# Tuning a minibinder against PolC, one mutant at a time

The surface this binder covers is a mix of exposed hydrophobic side chains and charged loops and helices on the PolC-type DNA polymerase III of Streptococcaceae. The binder has 65 residues and three helices. Every structure and every effect on binding described here is predicted by computer, not measured.

Target sequence: MSTNQRPFKGQSLVAKLGNYTVVDIETTGMDGKQAKIIEISAIRVRDSQIVADFSMLINPHQRLTPFIKNLTGITDQMLASAPELPQVLLDFYAFLGDDVIIGHNVHFDVNALYDNLLEVHGLQLTNDMVDTLRLSRRFLDLPHHRLDDLTACFNLIGRHKHRALNDCRLTHAVYQKLCQFL

Starting binder: MRHDPDFLEEAKESARGMSAEELAEFRAEVAEGRDPNKNSDEAAYRFFAELLEYIEELLREKERQ

Predicted starting complex, target first:
Amino acid sequence: MSTNQRPFKGQSLVAKLGNYTVVDIETTGMDGKQAKIIEISAIRVRDSQIVADFSMLINPHQRLTPFIKNLTGITDQMLASAPELPQVLLDFYAFLGDDVIIGHNVHFDVNALYDNLLEVHGLQLTNDMVDTLRLSRRFLDLPHHRLDDLTACFNLIGRHKHRALNDCRLTHAVYQKLCQFL
Amino acid sequence: MRHDPDFLEEAKESARGMSAEELAEFRAEVAEGRDPNKNSDEAAYRFFAELLEYIEELLREKERQ
């Protein structure tokens, strides 16, 4: 599968939206060629309010490296009883619908989801997206533009203690702050 | 691609929290990612090369303790 071109992949937008789905995935490695999706988290937003959430672990049938364990907080024990990729992809695809996808460095997430949906189910992911990393770089003069850097910049204290959805909720809050520049 | 400067800093921060045993495993993963037969992208090579050098420094520090 070529990583240089994905036919009918959605467009990256600079847009102020009230309706969207925030997406965050975790994978088993740094090399996209061999990385497997191990978690898909999402929140559905309508009229700028969170109205639903989605959070599923995925059994990759391999052990996690120390880097991934430390980066994600996901353990091999958590994954041992997790469902399989094909079903989780279908459930996520149904949850997402036609929404614009929002995320931080979301091109990574969209590319991984695009490739897996196509390979596993022959489904094309065509949703447009808004990348809070790109918005941040456009509007903010910061040394780094990680999600943590943005939450610090906007004084957004992590109020959600559930790991699976915390980054989605923070990204949603960051996006709303970034919309003030649009 | 996750091979940008912001992700590099996140990876370094994660490595700082690792034990020597975990760092040795992480070193092996990063060295494989730097392999030009598996990664011809110059940005990816620089990412893995810089991260590998950082891990080597951390391992040297832990050996002095």

Replacements are always in the binder. Each mutant is built on, and compared with, the best design so far, which I call the current lead.

## Mutant 1

Basically, glutamate 13 to glutamine plus glutamate 29 to asparagine pushes predicted binding downward. In the starting design, Glu13 on helix 1 forms a salt bridge with target Arg146, while Glu29 on helix 2 rests against target Met30 and hydrogen bonds to target Thr65. Both replacements remove a negative charge, and asparagine also has less reach. The mutant has no reliable docked model, so I can't say which contacts survive or which replacement is responsible.

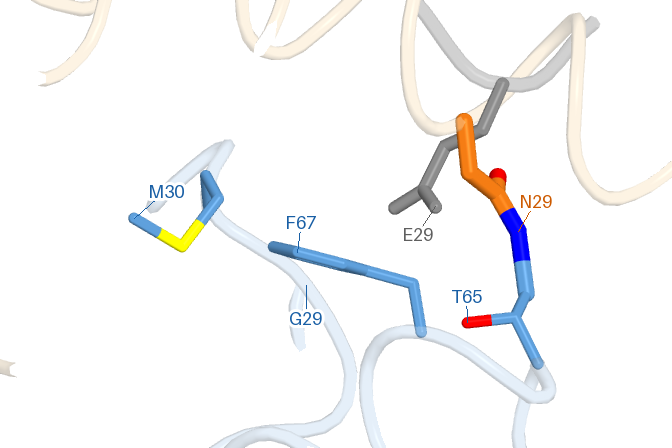
Glutamate 29 to asparagine beside target Met30, Thr65 and Phe67, with the old side chain gray, the new one orange and target residues blue. Each close-up shows one of several predicted models, with close polar atoms joined by dashes; the text follows the consensus of the predictions, so the two can differ.

## Mutant 2

Against the current lead, glutamate 10 to arginine likely loses on binding. Glu10, on helix 1, lies against target Leu71. Reversing its charge may be unwelcome so near target Arg146, but that is a guess, because the mutant's placement is again too uncertain to read.

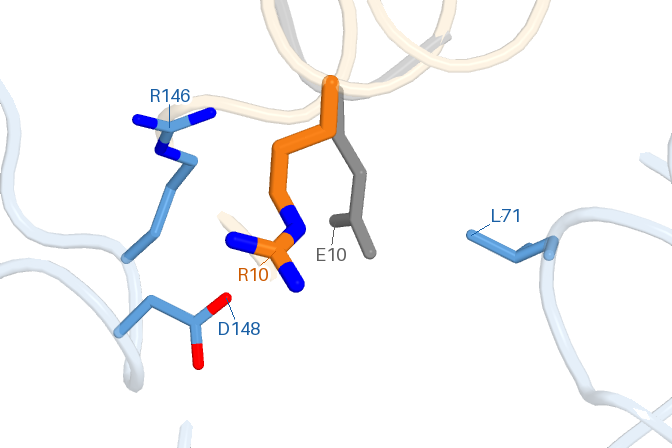
Glutamate 10 to arginine, overlaid on the earlier pose, with target Leu71, Arg146 and Asp148.

## Mutant 3

If I had to sum up serine 14 to threonine plus leucine 51 to phenylalanine in a word, it'd be better, and by a large predicted margin. Ser14 on helix 1 contacts only target Phe67, whereas threonine, with its extra methyl group, also reaches target Asn70 and Leu71. On helix 3, Leu51 merely grazes target Met30, but Phe51 settles against both Met30 and Phe67.

Fuller coverage of this hydrophobic patch plausibly outweighs the contacts that binder Asp6 and Phe7 give up. I can't split the credit between the replacements, and both go into the new lead.

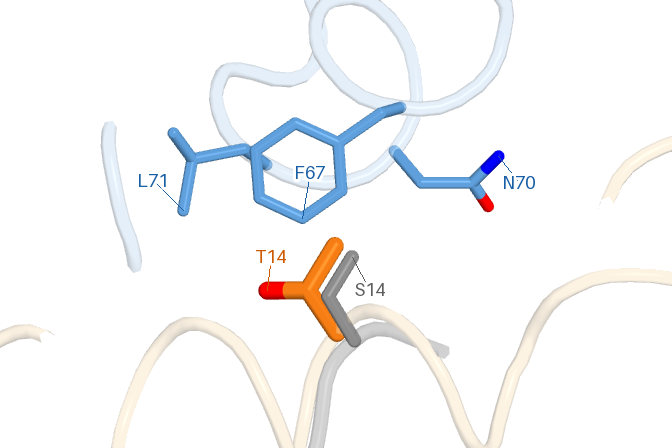
Serine 14 to threonine with target Phe67, Asn70 and Leu71.

## Mutant 4

One would expect the glutamate 13 to alanine mutant to bind about as tightly as the current lead. Alanine gives up the salt bridge to target Arg146, but also removes a negative charge close to target Asp148. Those effects may cancel, or the bridge may be worth little. This makes position 29 the likelier suspect in mutant 1, without proving it. Glu13 stays.

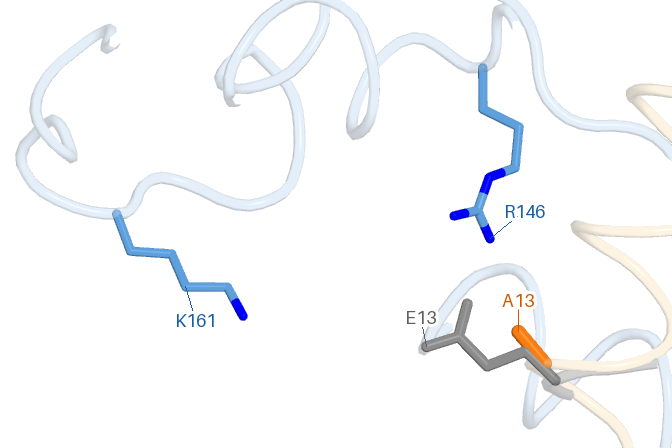
Glutamate 13 to alanine with target Arg146 and Lys161.

## Mutant 5

Once histidine 3 to tyrosine is introduced, the design is predicted to be neither a tighter nor a weaker binder. His3, in the N-terminal loop, only brushes target Met30. Tyrosine lies against it and hydrogen bonds to the backbone of target Met30 and Asp31. Such bonds may simply replace ones to water, and the lead is unchanged.

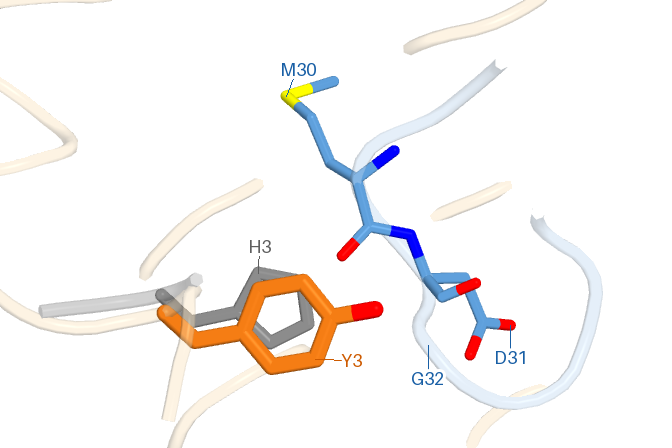
Histidine 3 to tyrosine with target Met30, Asp31 and Gly32.

## Mutant 6

For aspartate 6 to glutamate plus glutamate 9 to leucine, the affinity forecast is an improvement over the current lead. Both sit on helix 1. Glu6 keeps the salt bridge to target Arg137 and the hydrogen bond to the backbone of target His145. With its extra carbon, it also reaches target Leu133 and the backbone of target Arg146. Leu9 touches target His144 and Arg146 just as Glu9 does, but without a charged group to strip of water. Either could explain the gain, and both are carried forward.

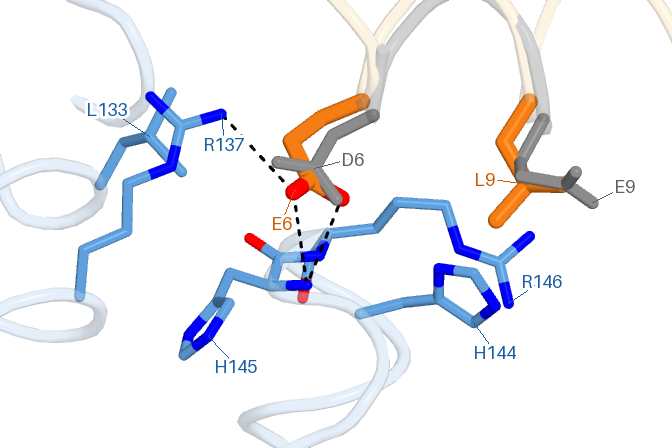
Aspartate 6 to glutamate and glutamate 9 to leucine with target Leu133, Arg137, His144, His145 and Arg146.

## Mutant 7

Proline 36 to arginine moves predicted binding upward. Pro36, on helix 2, has no lasting contact with the target. Arginine forms a salt bridge with target Asp31, lies against target Gln34 and makes a backbone hydrogen bond with target Lys33. Binder Asn37 and Ser40 also gain hydrogen bonds to this loop, while bonds shift around binder Asp4 and Glu6. The likely benefit is an additional anchor built on complementary charge. This mutant becomes the lead.

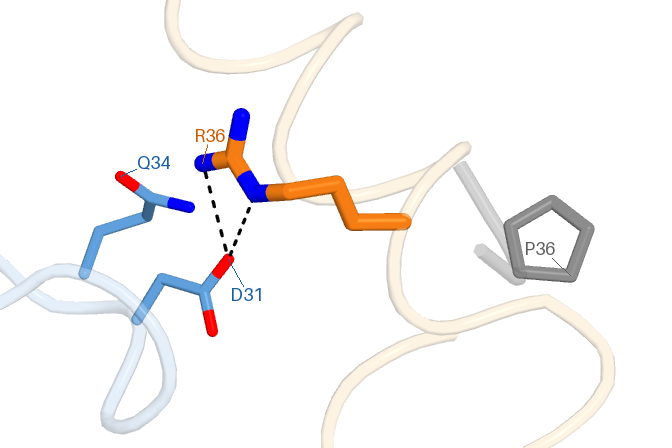
Proline 36 to arginine, with the old binder overlaid on the new pose, beside target Asp31 and Gln34.

## Mutant 8

Set against the current lead, glutamate 13 to aspartate likely ties on binding. The shorter acid still pairs with target Arg146. Since alanine also ties here, neither length nor charge seems to matter much, and Glu13 remains.

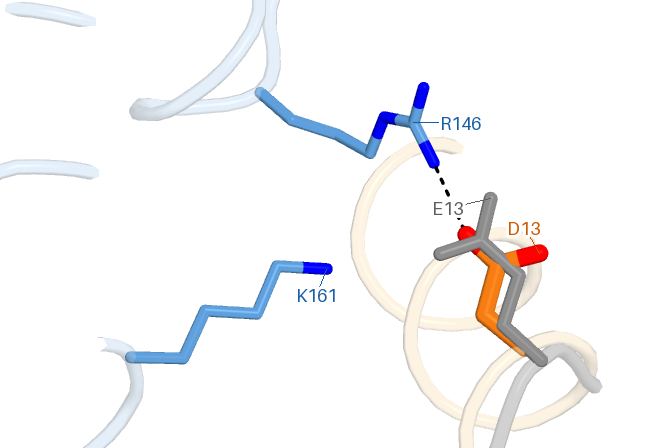
Glutamate 13 to aspartate with target Arg146 and Lys161.

## Mutant 9

My one-word summary of aspartate 4 to histidine plus alanine 11 to leucine is worse, and the predicted drop is large. In the N-terminal loop, Asp4's salt bridge to target Arg137 gives way to a histidine hydrogen bond with target Asn105. On helix 1, Ala11 touches only target Phe67, while leucine also reaches target Met30 and Leu71. Binder Phe7 loses its own contact with Leu71, which suggests crowding. The lost charge pair could contribute too, and neither replacement is kept.

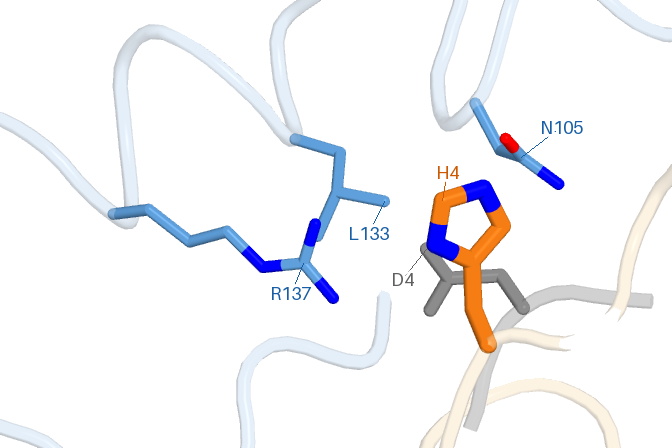
Aspartate 4 to histidine with target Asn105, Leu133 and Arg137.

## Mutant 10

I'd expect the glycine 33 to serine mutant to hold the target about as tightly as the current lead does. Gly33, on helix 2, hardly meets target Asp31, while serine contacts it and adds a hydrogen bond. Binder Arg36 and Asn37 already engage that aspartate, so another partner may add little. Glycine stays.

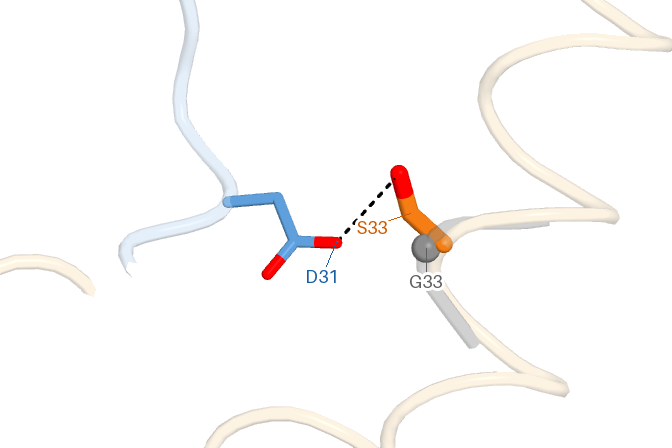
Glycine 33 to serine with target Asp31.

## Mutant 11

With histidine 3 to leucine in place, modelled binding is essentially unchanged. In the current lead, His3 hydrogen bonds to the backbone of target Met30, and leucine trades this for nonpolar contact with the same residue. Binder Asp4 also switches from target Arg137 to Asn105, so that salt bridge looks dispensable here. The lead keeps histidine.

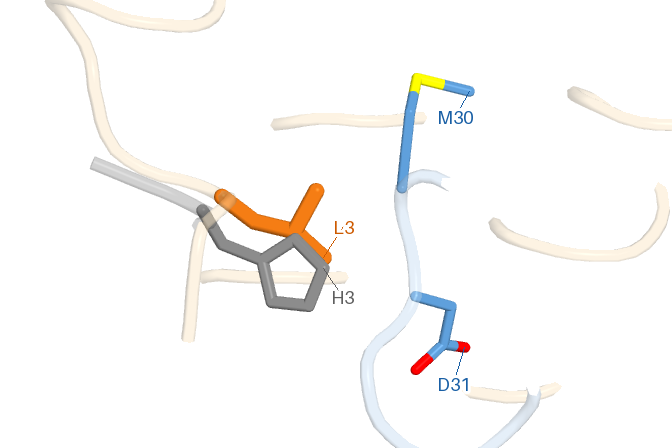
Histidine 3 to leucine with target Met30 and Asp31.

## Mutant 12

The affinity prediction for methionine 18 to leucine plus phenylalanine 26 to leucine is a step up from the current lead. Met18, in the loop after helix 1, contacts target Phe67, and leucine adds target Pro66. On helix 2, Leu26 keeps Phe26's contact with target Phe67 but lets go of target Met30. Perhaps two compact side chains fit around Phe67 more comfortably, though the contacts alone don't settle it. Both join the lead.

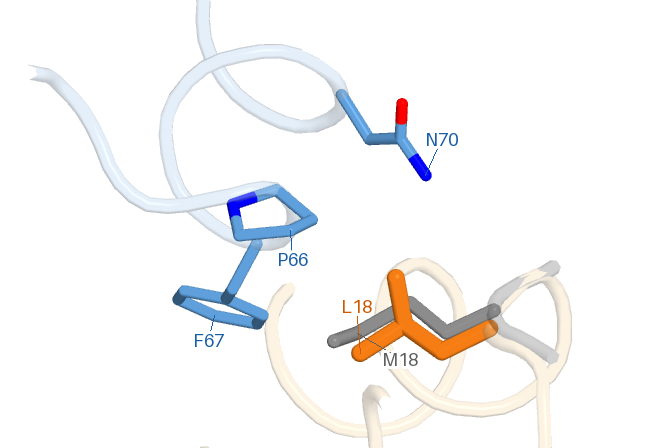
Methionine 18 to leucine with target Pro66, Phe67 and Asn70.

## Mutant 13

Basically, methionine 1 to aspartate plus glutamate 25 to aspartate leaves predicted binding where it is. Position 1 hydrogen bonds to target Asn105 through its backbone, which aspartate does too. On helix 2, shortening Glu25 removes only a glancing contact with target Pro66. Neither replacement is adopted.

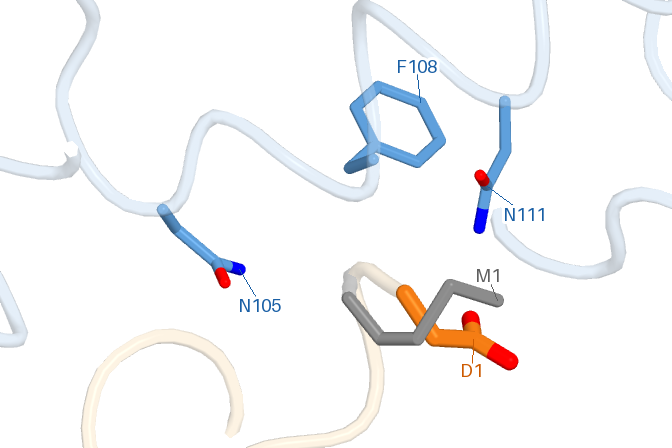
Methionine 1 to aspartate with target Asn105, Phe108 and Asn111.

## Mutant 14

Compared with the current lead, methionine 1 to glutamate plus asparagine 39 to histidine is likely a draw on binding. The backbone bond to target Asn105 survives again, and loop position 39 has no persistent target contact with either side chain. The lead stands.

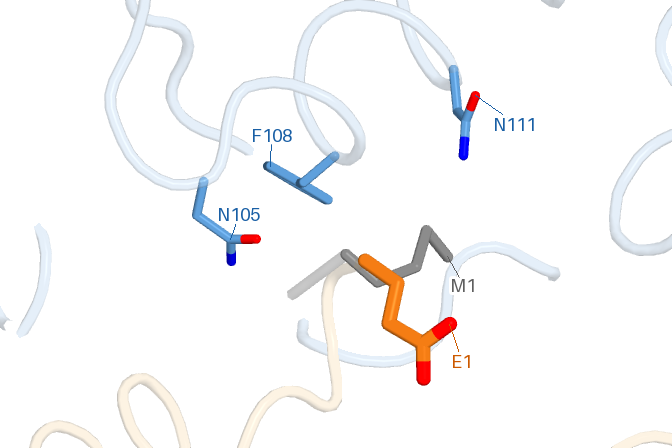
Methionine 1 to glutamate with target Asn105, Phe108 and Asn111.

## Mutant 15

In a word, glycine 17 to alanine plus asparagine 39 to serine is neutral for predicted binding. At the end of helix 1, alanine only skims target Asn70, as glycine does, and Ser39 stays off the target. With no new surface engaged, a tie makes sense, and neither is kept.

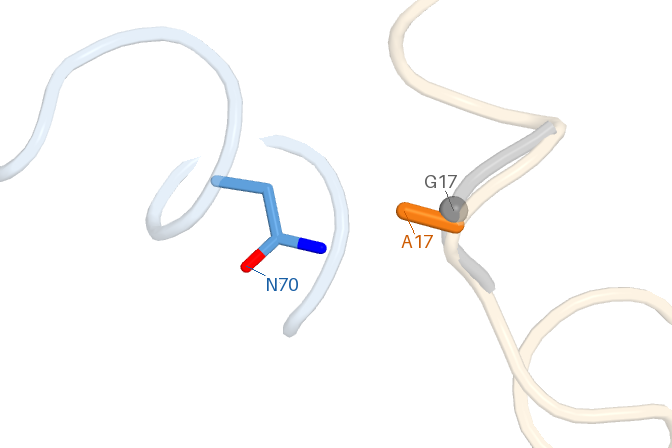
Glycine 17 to alanine with target Asn70.

## Mutant 16

The mutant with arginine 2 to valine and histidine 3 to tyrosine should, by prediction, bind about as tightly as the current lead. Val2 keeps Arg2's contact with target Phe108 and adds target His107 and a backbone bond to target Asn105. Tyr3 bonds to the backbone of target Gly32 as well as Met30. However, binder Met1 loses its bond to Asn105, and binder Phe7 and Ala11 lose hydrophobic contacts. This looks like an even trade, so the lead stays.

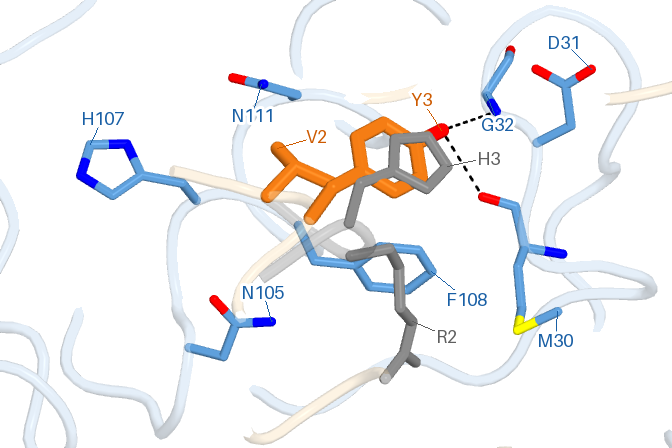
Arginine 2 to valine and histidine 3 to tyrosine, with the old binder overlaid on the new pose, beside target Met30, Gly32, Asn105, His107 and Phe108.

## Mutant 17

Once alanine 11 to leucine and asparagine 37 to glutamate are introduced, the design becomes a weaker binder in the model. Leu11 again extends from target Phe67 to Met30 and Leu71, and this time binder Phe7 loses Met30. On helix 2, Asn37's hydrogen bond to target Asp31 gives way to two negative charges side by side, and binder Ser40 loses its bond to target Lys33. Crowding and repulsion are both plausible, and both replacements are dropped. Leu11 appears in two losing mutants, but never alone.

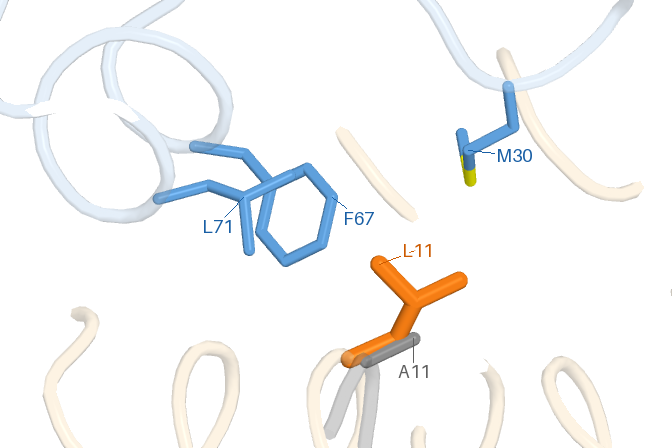
Alanine 11 to leucine with target Met30, Phe67 and Leu71.

## What this target wants

The best design overall is mutant 12, predicted to bind far better than the start and with a confidently modelled interface. It carries Glu6, Leu9, Thr14, Leu18, Leu26, Arg36 and Phe51.

Final sequence: MRHDPEFLLEAKETARGLSAEELAELRAEVAEGRDRNKNSDEAAYRFFAEFLEYIEELLREKERQ

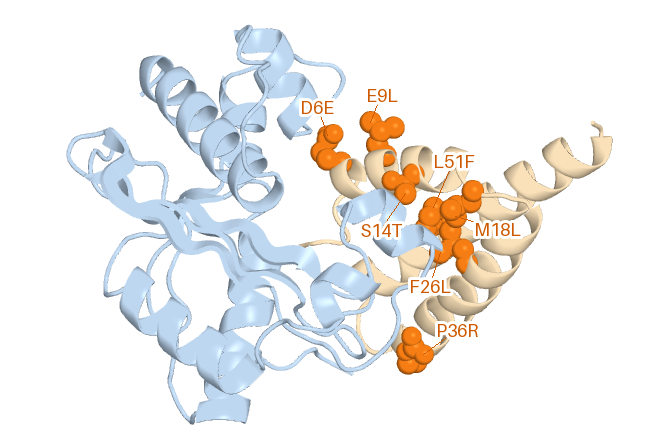
The final complex, with the target pale blue, the binder pale orange and side chains that differ from the start as orange spheres.

The predictions favor close nonpolar coverage of target Met30, Pro66, Phe67 and Leu71. That means aromatic rings at binder positions 7, 47, 48 and 51, leucines at 18 and 26, threonine at 14 and probably a small residue at 11.

On either side of that patch, they favor matched charges. Binder Glu6 reaches target Arg137 and the His145 backbone, with Leu9 lying against target His144 and Arg146. Binder Arg36 pairs with target Asp31, supported by a neutral hydrogen bond donor at 37. Binder positions 1 to 3, 13, 17, 25, 33 and 39 tolerate the replacements in the tied mutants, but extra hydrogen bonds there bring no predicted gain.

The predictions argue against arginine at binder position 10. Less certainly, since these come only in pairs, they disfavor leucine at 11, glutamate at 37, histidine at 4 and asparagine at 29.